User: The target is glutathione S-transferase from Oomycota.

Target sequence: MAQPQLKLTYFDGKAPTLPFGQVPVLEVDDTVYAQSMAIVRYAAKIAGLYPTDALEALKVDVFSCSLCEIETPFVDFMFLTRDETVKAQKKKVFIEETVPKFLATLEKMAAGRFILGDKLSYADLQFLDVVDNKIKWAFPDFKVDAFPKIAALLSSVKVEPKVAAYLSKQ

Starting binder: GDDDDADRALIREFLRRGAFLPPLLGVTVTMEDSPDGLTVRFRLAKDKDKDKDKDDDDDDELVVFIPADITLEEFAKLQ

Computed backbone of the complex, before any changes:
């Protein structure tokens, strides 16, 4: 059976360096995550959703990487925590502290319709994915209403024609 | 056992939800289930070259195989 090259890289434990030093968590999902984000960024360039200006690209990539603050604890309680009491405690911290703190910080920084202001990028799509397919998966009643700029940003992303068409198919 | 079935269901649900972002970027995601595991293919859906010999290179495809006996810990490391 021919196995993908990515599976071998996963078992070798290779990890990229991130500027924010979240090393132990990155090693847990880092081979596949790093390669899937490389694919995402490549596809974003083809789709016109990756900035051509170097500083704008840096800003978008930094935001994309910061989503680890949500994704890492999500993977930890969803996949790596079997004790029901410990899992419940981790989920409580996640929804009462981790998510609100991240969103409050983003709310202060929000500058327009999208993360880059008026330009849609792949990172806006990734953020919608994190909200809908991670936060709301674990907490179906979660709402961003306490963060009006973020709520507006996510609404703007959802009405983009390509996104709206995809969402209408479920 | 029963934990293994729940673990596989969790993995499949995670992958189903993860098929959200790639299509929005023009990446086709297909999943093929087999007794040995799950094969996930990521393919960039842009094909304007005339149908010349496709035996050339068509290297815009990434294939990930997830064995049927993968543990949640092993799967989390793929993330």
């Amino acid at each position: 059976m021919a196995q993908p090259q990515l599976k071998l890289t996963y078992f070798d434990g290779k990890a990229p360096t991130l500027p924010f030093g979240q090393v132990p968590v990155l090693e847990v999902d880092d081979t596949v995550y790093a390669q899937s984000m490389a694919i995402v960024r490549y596809a974003a360039k083809i789709a016109g959703l990756y900035p051509t200006d170097a500083l704008e690209a840096l800003k978008v990539d930094v935001f994309s990487c910061s989503l680890c603050e949500i994704e890492t604890p999500f993977v930890d309680f969803m996949f790596l925590t079997r004790d029901e009491t410990v899992k419940a405690q981790k989920k409580k911290v996640f929804i009462e502290e981790t998510v609100p703190k991240f969103l409050a910080t983003l709310e202060k920084m929000a500058a327009g319709r999208f993360i880059l202001g008026d330009k849609l990028s792949y990172a806006d799509l990734q953020f919608l994915d994190v909200v809908d397919n991670k936060i709301k998966w674990a907490f179906p009643d979660f709402k961003v209403d306490a963060f009006p700029k973020i709520a507006a940003l996510l609404s703007s992303v959802k009405v983009e024609p390509k996104v709206a068409a995809y969402l209408s198919k479920q | 056992g029963d934990d293994d079935d729940a673990d596989r269901a969790l993995i499949r649900e995670f992958l189903r939800r993860g098929a959200f972002l790639p299509p929005l970027l023009g990446v086709t995601v297909t999943m093929e289930d087999s007794p040995d595991g799950l094969t996930v293919r990521f393919r960039l859906a842009k094909d304007k070259d005339k149908d010349k010999d496709k035996d050339d290179d068509d290297d815009d495809e990434l294939v990930v195989f997830i064995p049927a006996d993968i543990t949640l810990e092993e799967f989390a490391k793929l993330q």

Reply: All structures and binding outcomes here are computed, not measured.

User: The binder's loop residue D59 has no steady target contact. What happens to binding with D59L?

Reply: Predicted binding stays put. The pose shifts, but L59 only grazes the target's Q3, probably burying too little to matter.

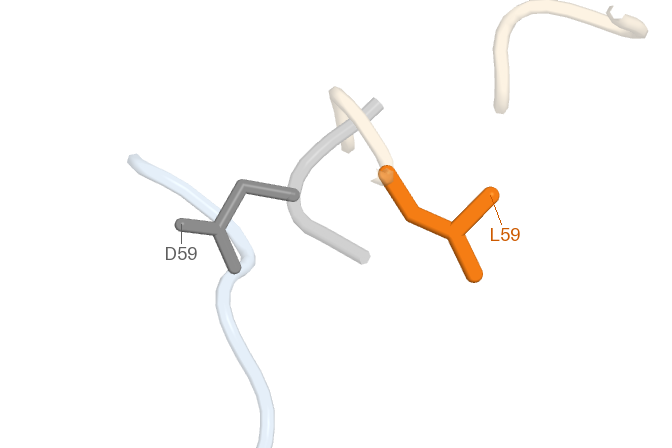
D59L, with no target residue near enough to draw; close-ups show old side chains gray, new ones orange and target residues blue. Throughout, dashed lines are the polar contacts of just the one model drawn; only those that persist from model to model count as bonds in the text.

User: K77, in the binder's second helix, brushes the target's D29, D30 and T31. Does K77M bind less well than the baseline, our best design so far?

Reply: Yes, less well in the prediction. No reliable pose emerges, which such faint original contacts don't explain.

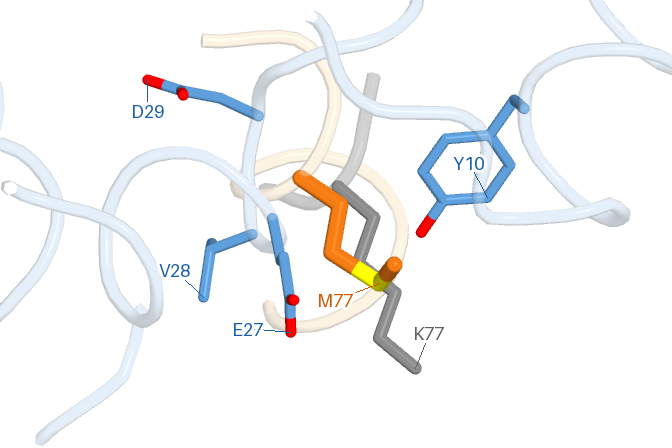
K77M overlaid on the baseline pose, near the target's Y10, E27, V28 and D29.

User: The binder's loop residue L44 touches the target's Y42 and A43, and its second-helix L72 touches the target's F79. Does L44Y with L72F help or harm?

Reply: It harms predicted binding, leaving no trustworthy pose. Either aromatic ring may be too bulky for its leucine's space.

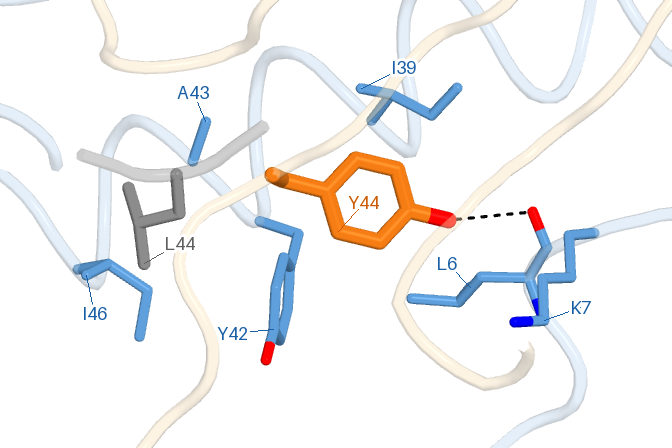
L44Y beside the target's I39, Y42, A43 and I46.

User: In the binder's first helix, L21 rests against the target's V40, L125 and Q126, and P23 against its Y166. Does L21N with P23W weaken the interaction?

Reply: Yes, it weakens the modelled interaction, and the pose becomes uncertain. Polar asparagine plausibly suits that largely hydrophobic patch poorly, though the large tryptophan could also be responsible.

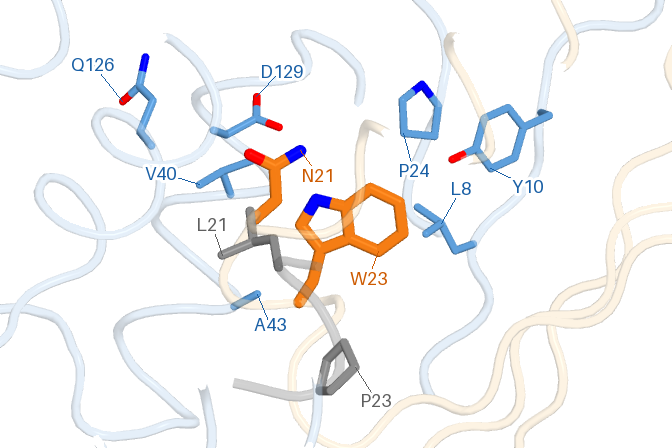
L21N and P23W, with the target's V40, A43, Q126 and D129.

User: The binder's first-helix F20 contacts the target's L128, D129, Y166 and L167, and its second-helix E73 contacts L80. What follows from F20R with E73Q?

Reply: Predicted binding decreases. Q73 keeps its contact, while R20 trades the ring's packing for a hydrogen bond to the target's N133. The pose shifts, and the binder's A19 loses its backbone hydrogen bond to the target's Y166. Lost nonpolar packing is the likelier cause.

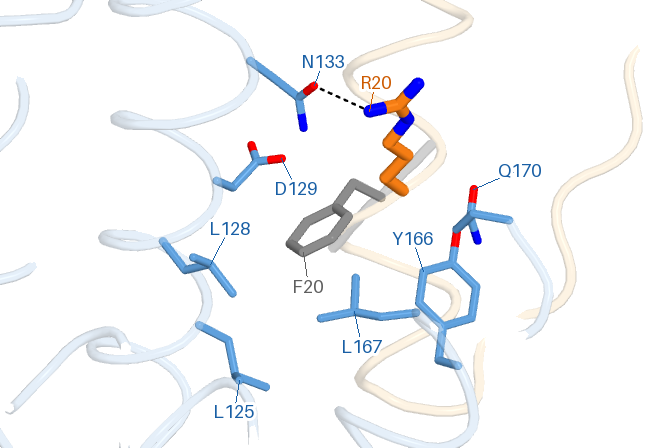
F20R among the target's L128, D129, N133, Y166 and L167.

User: Back to the binder's K77, lightly touching the target's D29 to T31. Does K77E bind less well than the baseline?

Reply: No, about as well by prediction. E77 has no steady contact, and the shifted pose separates the binder's L44 from the target's Y42. The positive charge seems dispensable, so losing it hardly explains the methionine result.

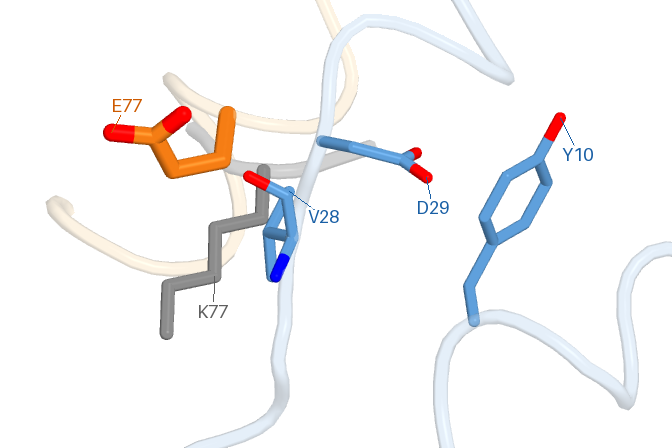
K77E near the target's Y10, V28 and D29.

User: The binder's first-helix R17 hydrogen-bonds to the target's N133 and lies against it and W137. Tell me plainly whether R17D helps or harms.

Reply: It harms, by prediction, and no dependable pose remains. Aspartate probably lacks the reach for those contacts and brings negative charge near the target's D132.

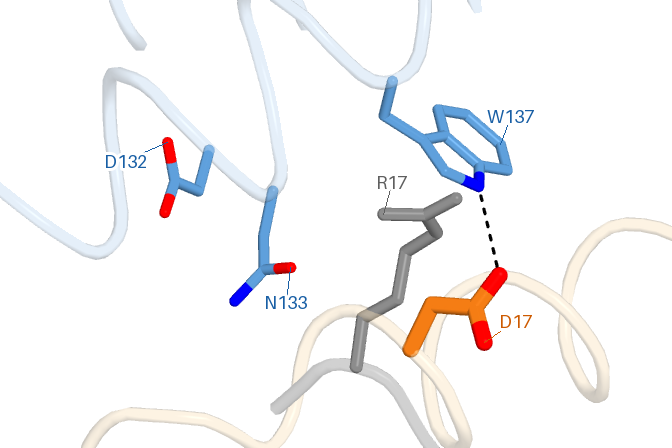
R17D with the target's D132, N133 and W137.

User: The binder's loop residue D60 skims the target's Y42. Does D60L weaken the interaction?

Reply: No, the predicted interaction tightens, making this the baseline. In a shifted pose, L60 settles against Y42, whose ring likely suits leucine better than a charged group.

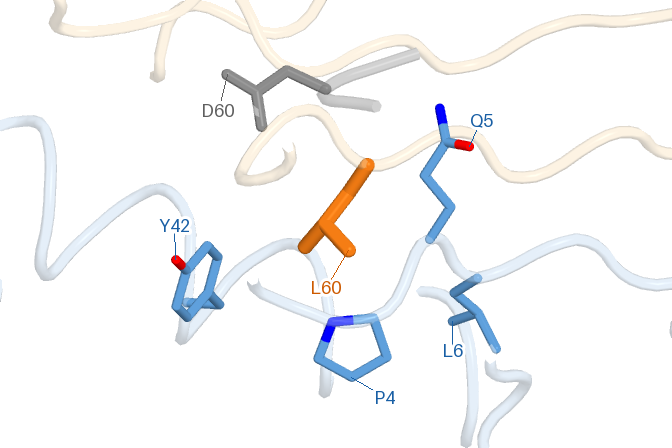
D60L near the target's P4, Q5, L6 and Y42.

User: The binder's first-helix F14 touches the target's F74, F79, K134 and W137. Its F20 sits as before, and its K77 now has no steady contact. What do F14Y, F20M and K77A do together?

Reply: Computed binding decreases. Y14 keeps its partners, M20 loses the target's L167, and A77 stays free. As the pose moves, the binder's R17 swaps hydrogen bonds to the target's D132 backbone and N133 for a backbone bond to N133, and the binder's A19 loses its bond. That disruption may explain the drop.

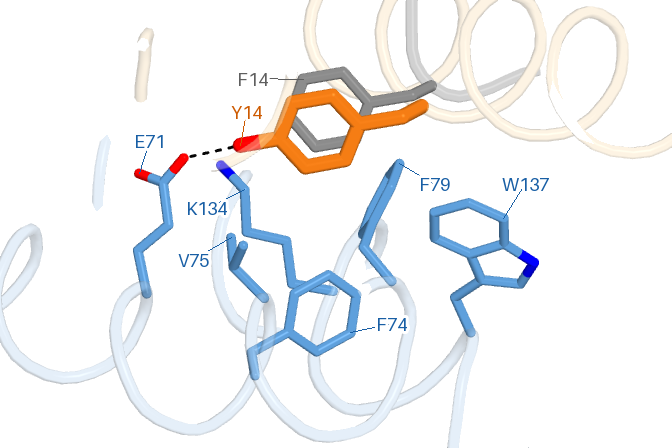
F14Y among the target's F74, F79, K134 and W137.

User: The binder's F14 and R17 both lean on the target's W137, while its second-helix L78 has no steady contact. Does F14D with R17L and L78F bind less well than the baseline?

Reply: Yes, less well in the model. The pose shifts, D14 loses the target's F74 and K134, L17 packs without hydrogen bonding, and F78 merely grazes the target's V28 and V32. Charge in an aromatic patch and missing hydrogen bonds could both cost.

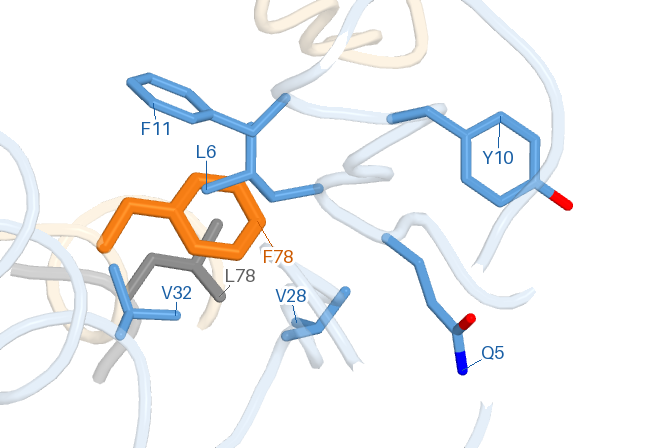
L78F near the target's Y10, F11, V28 and V32.

User: With the binder's F14 against the target's aromatics and F20 against its L167 patch, does just F14Y with F20M help or harm?

Reply: It harms predicted binding. The contacts change as they did with K77A included, so that mutation isn't needed for the drop. Tyrosine's hydroxyl or methionine's different shape may nudge the helix.

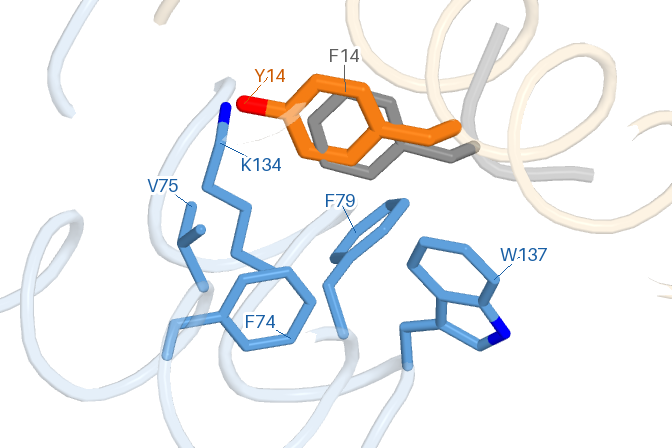
F14Y with the target's F74, V75, F79, K134 and W137.

User: The binder's P23 touches the target's Y166, and E61, in the binder's third strand, brushes the target's K7. Does P23E with E61L weaken the interaction?

Reply: No, the predicted interaction tightens greatly, giving a new baseline. E23 hydrogen-bonds to Y166 while still packing against it, and L61 meets the target's I39 and Y42. The binder's L21 and L25 gain contacts in the shifted pose, while its A19 and L44 each lose one. The new bond and added hydrophobic burial may both contribute.

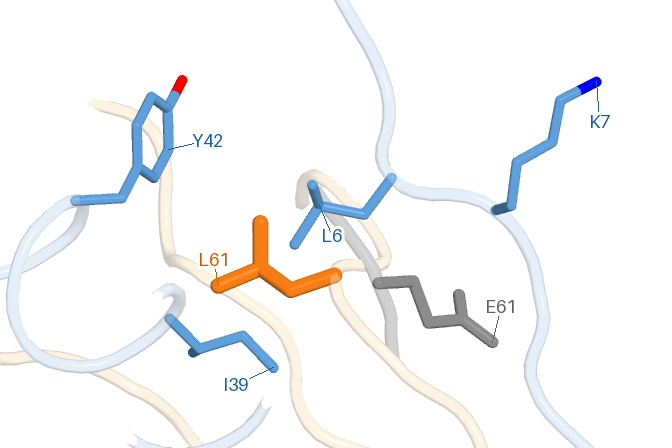
E61L beside the target's L6, K7, I39 and Y42.

User: The binder's R17 bonds to the target's D132 and N133, its E23 bonds to Y166, and its L60 now lacks steady contact. What happens with R17I, E23Y and L60Q?

Reply: Predicted binding decreases sharply. I17 and Y23 still pack but lose those hydrogen bonds, and Q60 stays free. Y23 gains a backbone bond to the target's K162, while the binder's F20, L24 and V63 each lose a contact. The missing bonds probably matter, though no mutation is isolated.

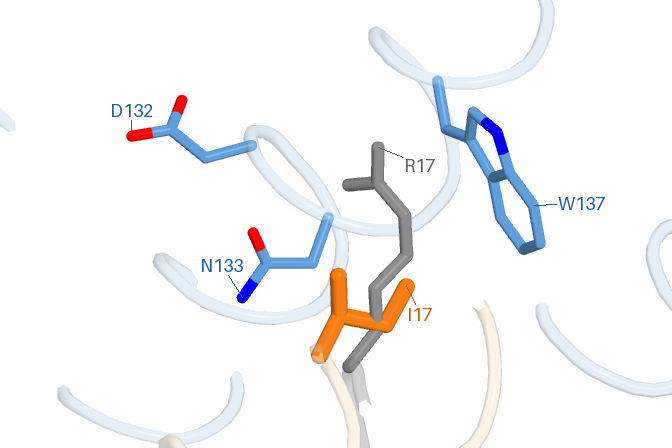
R17I with the target's D132, N133 and W137.

User: The binder's F20 now also touches the target's N133, its loop residue A45 has no steady contact, and its third-strand L62 touches the target's T9 and I39. Does F20M with A45P and L62V bind less well than the baseline?

Reply: No, it is predicted to bind better and becomes the baseline. The pose shifts, and M20 keeps the target's L128, D129 and Y166. P45 meets the target's A43 and I46, with a backbone hydrogen bond to Y42. V62 moves to the target's V25 and L26, and the binder's L61 loses its packing. Proline may steady the loop, and valine suits strands, but neither is tested alone. Methionine looks tolerable here, casting suspicion on F14Y earlier, albeit in a different background.

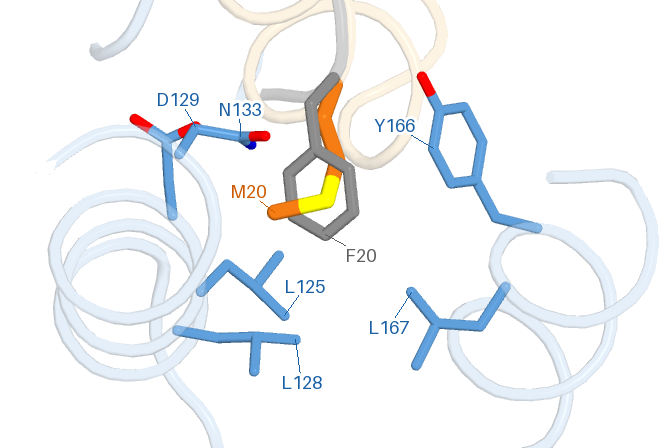
F20M among the target's L128, D129, N133, Y166 and L167.

User: The binder's first-helix L25 nestles among the target's V40, A43, A44, L49, Y122 and L125. Does L25R help or harm?

Reply: It harms computed binding. R25 retains only A43, A44 and Y122, and the binder's L21 and P45 each lose a contact as the pose shifts. This hydrophobic pocket likely resists a buried charge.

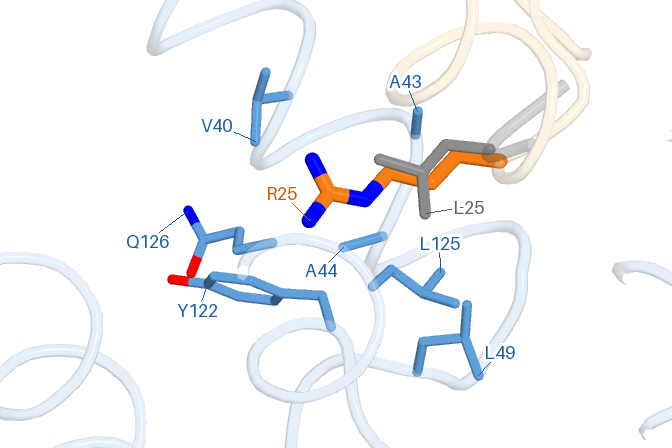
L25R among the target's V40, A43, A44, L49, Y122 and L125.

User: The binder's third-strand V64 touches the target's V23 and P24. Does V64L weaken the interaction?

Reply: No, the modelled interaction is essentially unaffected, and the baseline stays. L64 has no steady contact, suggesting that the valine's packing contributes little.

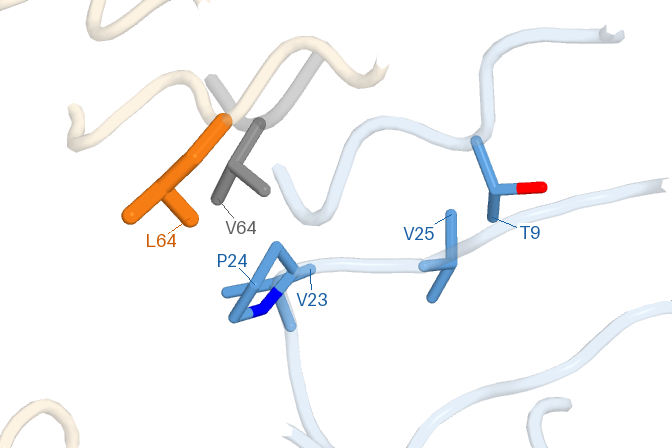
V64L near the target's T9, V23, P24 and V25.

User: The binder's first-helix D3 has no steady contact. What does D3E do to binding?

Reply: Predicted binding stays put, as does the baseline. In a shifted pose, the longer E3 forms a salt bridge with the target's R82, perhaps too exposed to water to add much.

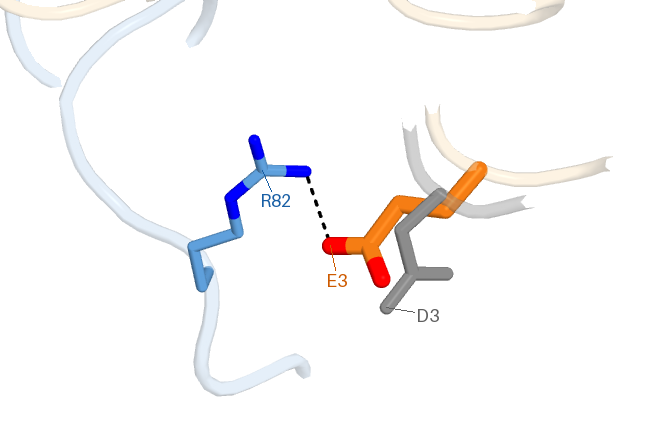
D3E with the target's R82.

User: The binder's K77 still lacks steady contact. Does K77A bind less well than the baseline?

Reply: No, about as well in the prediction. A77 also stays clear of the target, so this side chain seems to matter little for contact.

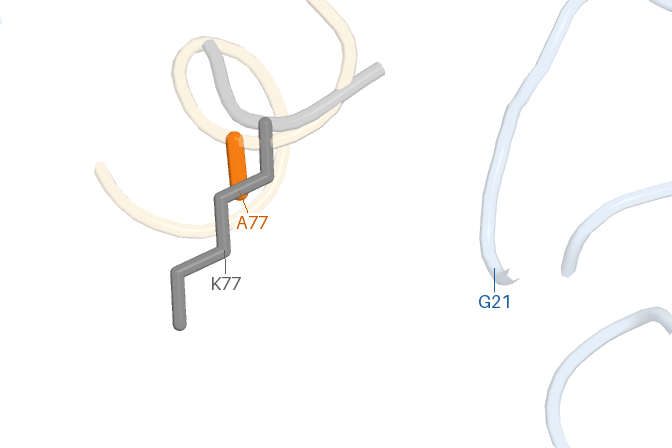
K77A near the target's G21.

User: Which design is best overall, and what does this target want?

Reply: The best carries F20M, P23E, A45P, D60L, E61L and L62V. It has a confident modelled interface and is predicted to bind far better than the start.

Final binder: GDDDDADRALIREFLRRGAMLPELLGVTVTMEDSPDGLTVRFRLPKDKDKDKDKDDDDDLLVVVFIPADITLEEFAKLQ

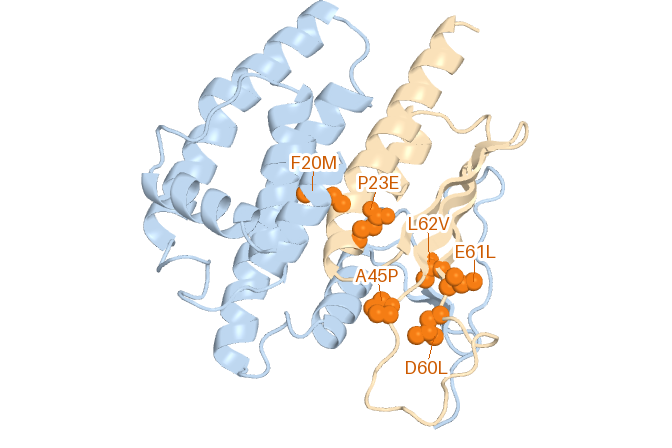
The final complex, with the target pale blue, the binder pale orange and side chains changed from the start as orange spheres.

The predictions favor a first helix with hydrophobic anchors: phenylalanine at binder position 14 against the target's F74, F79 and W137, methionine or phenylalanine at 20, and leucines at 21 and 25 around the target's V40 and L125. Beside these, they favor hydrogen bonds from the binder's R17 to the target's D132 and N133, and from its E23 to the target's Y166. Nonpolar residues at binder positions 45 and 60 to 62 accompany the gains, though their contacts vary with the pose and only D60L is tested alone.

The predictions disfavor arginine at binder position 25, aspartate at 17 and, without clear reason, methionine at 77. From combined mutations, they more tentatively warn against polar or charged anchors, losing the hydrogen bonds at 17 and 23, and aromatics at 44 and 72 together.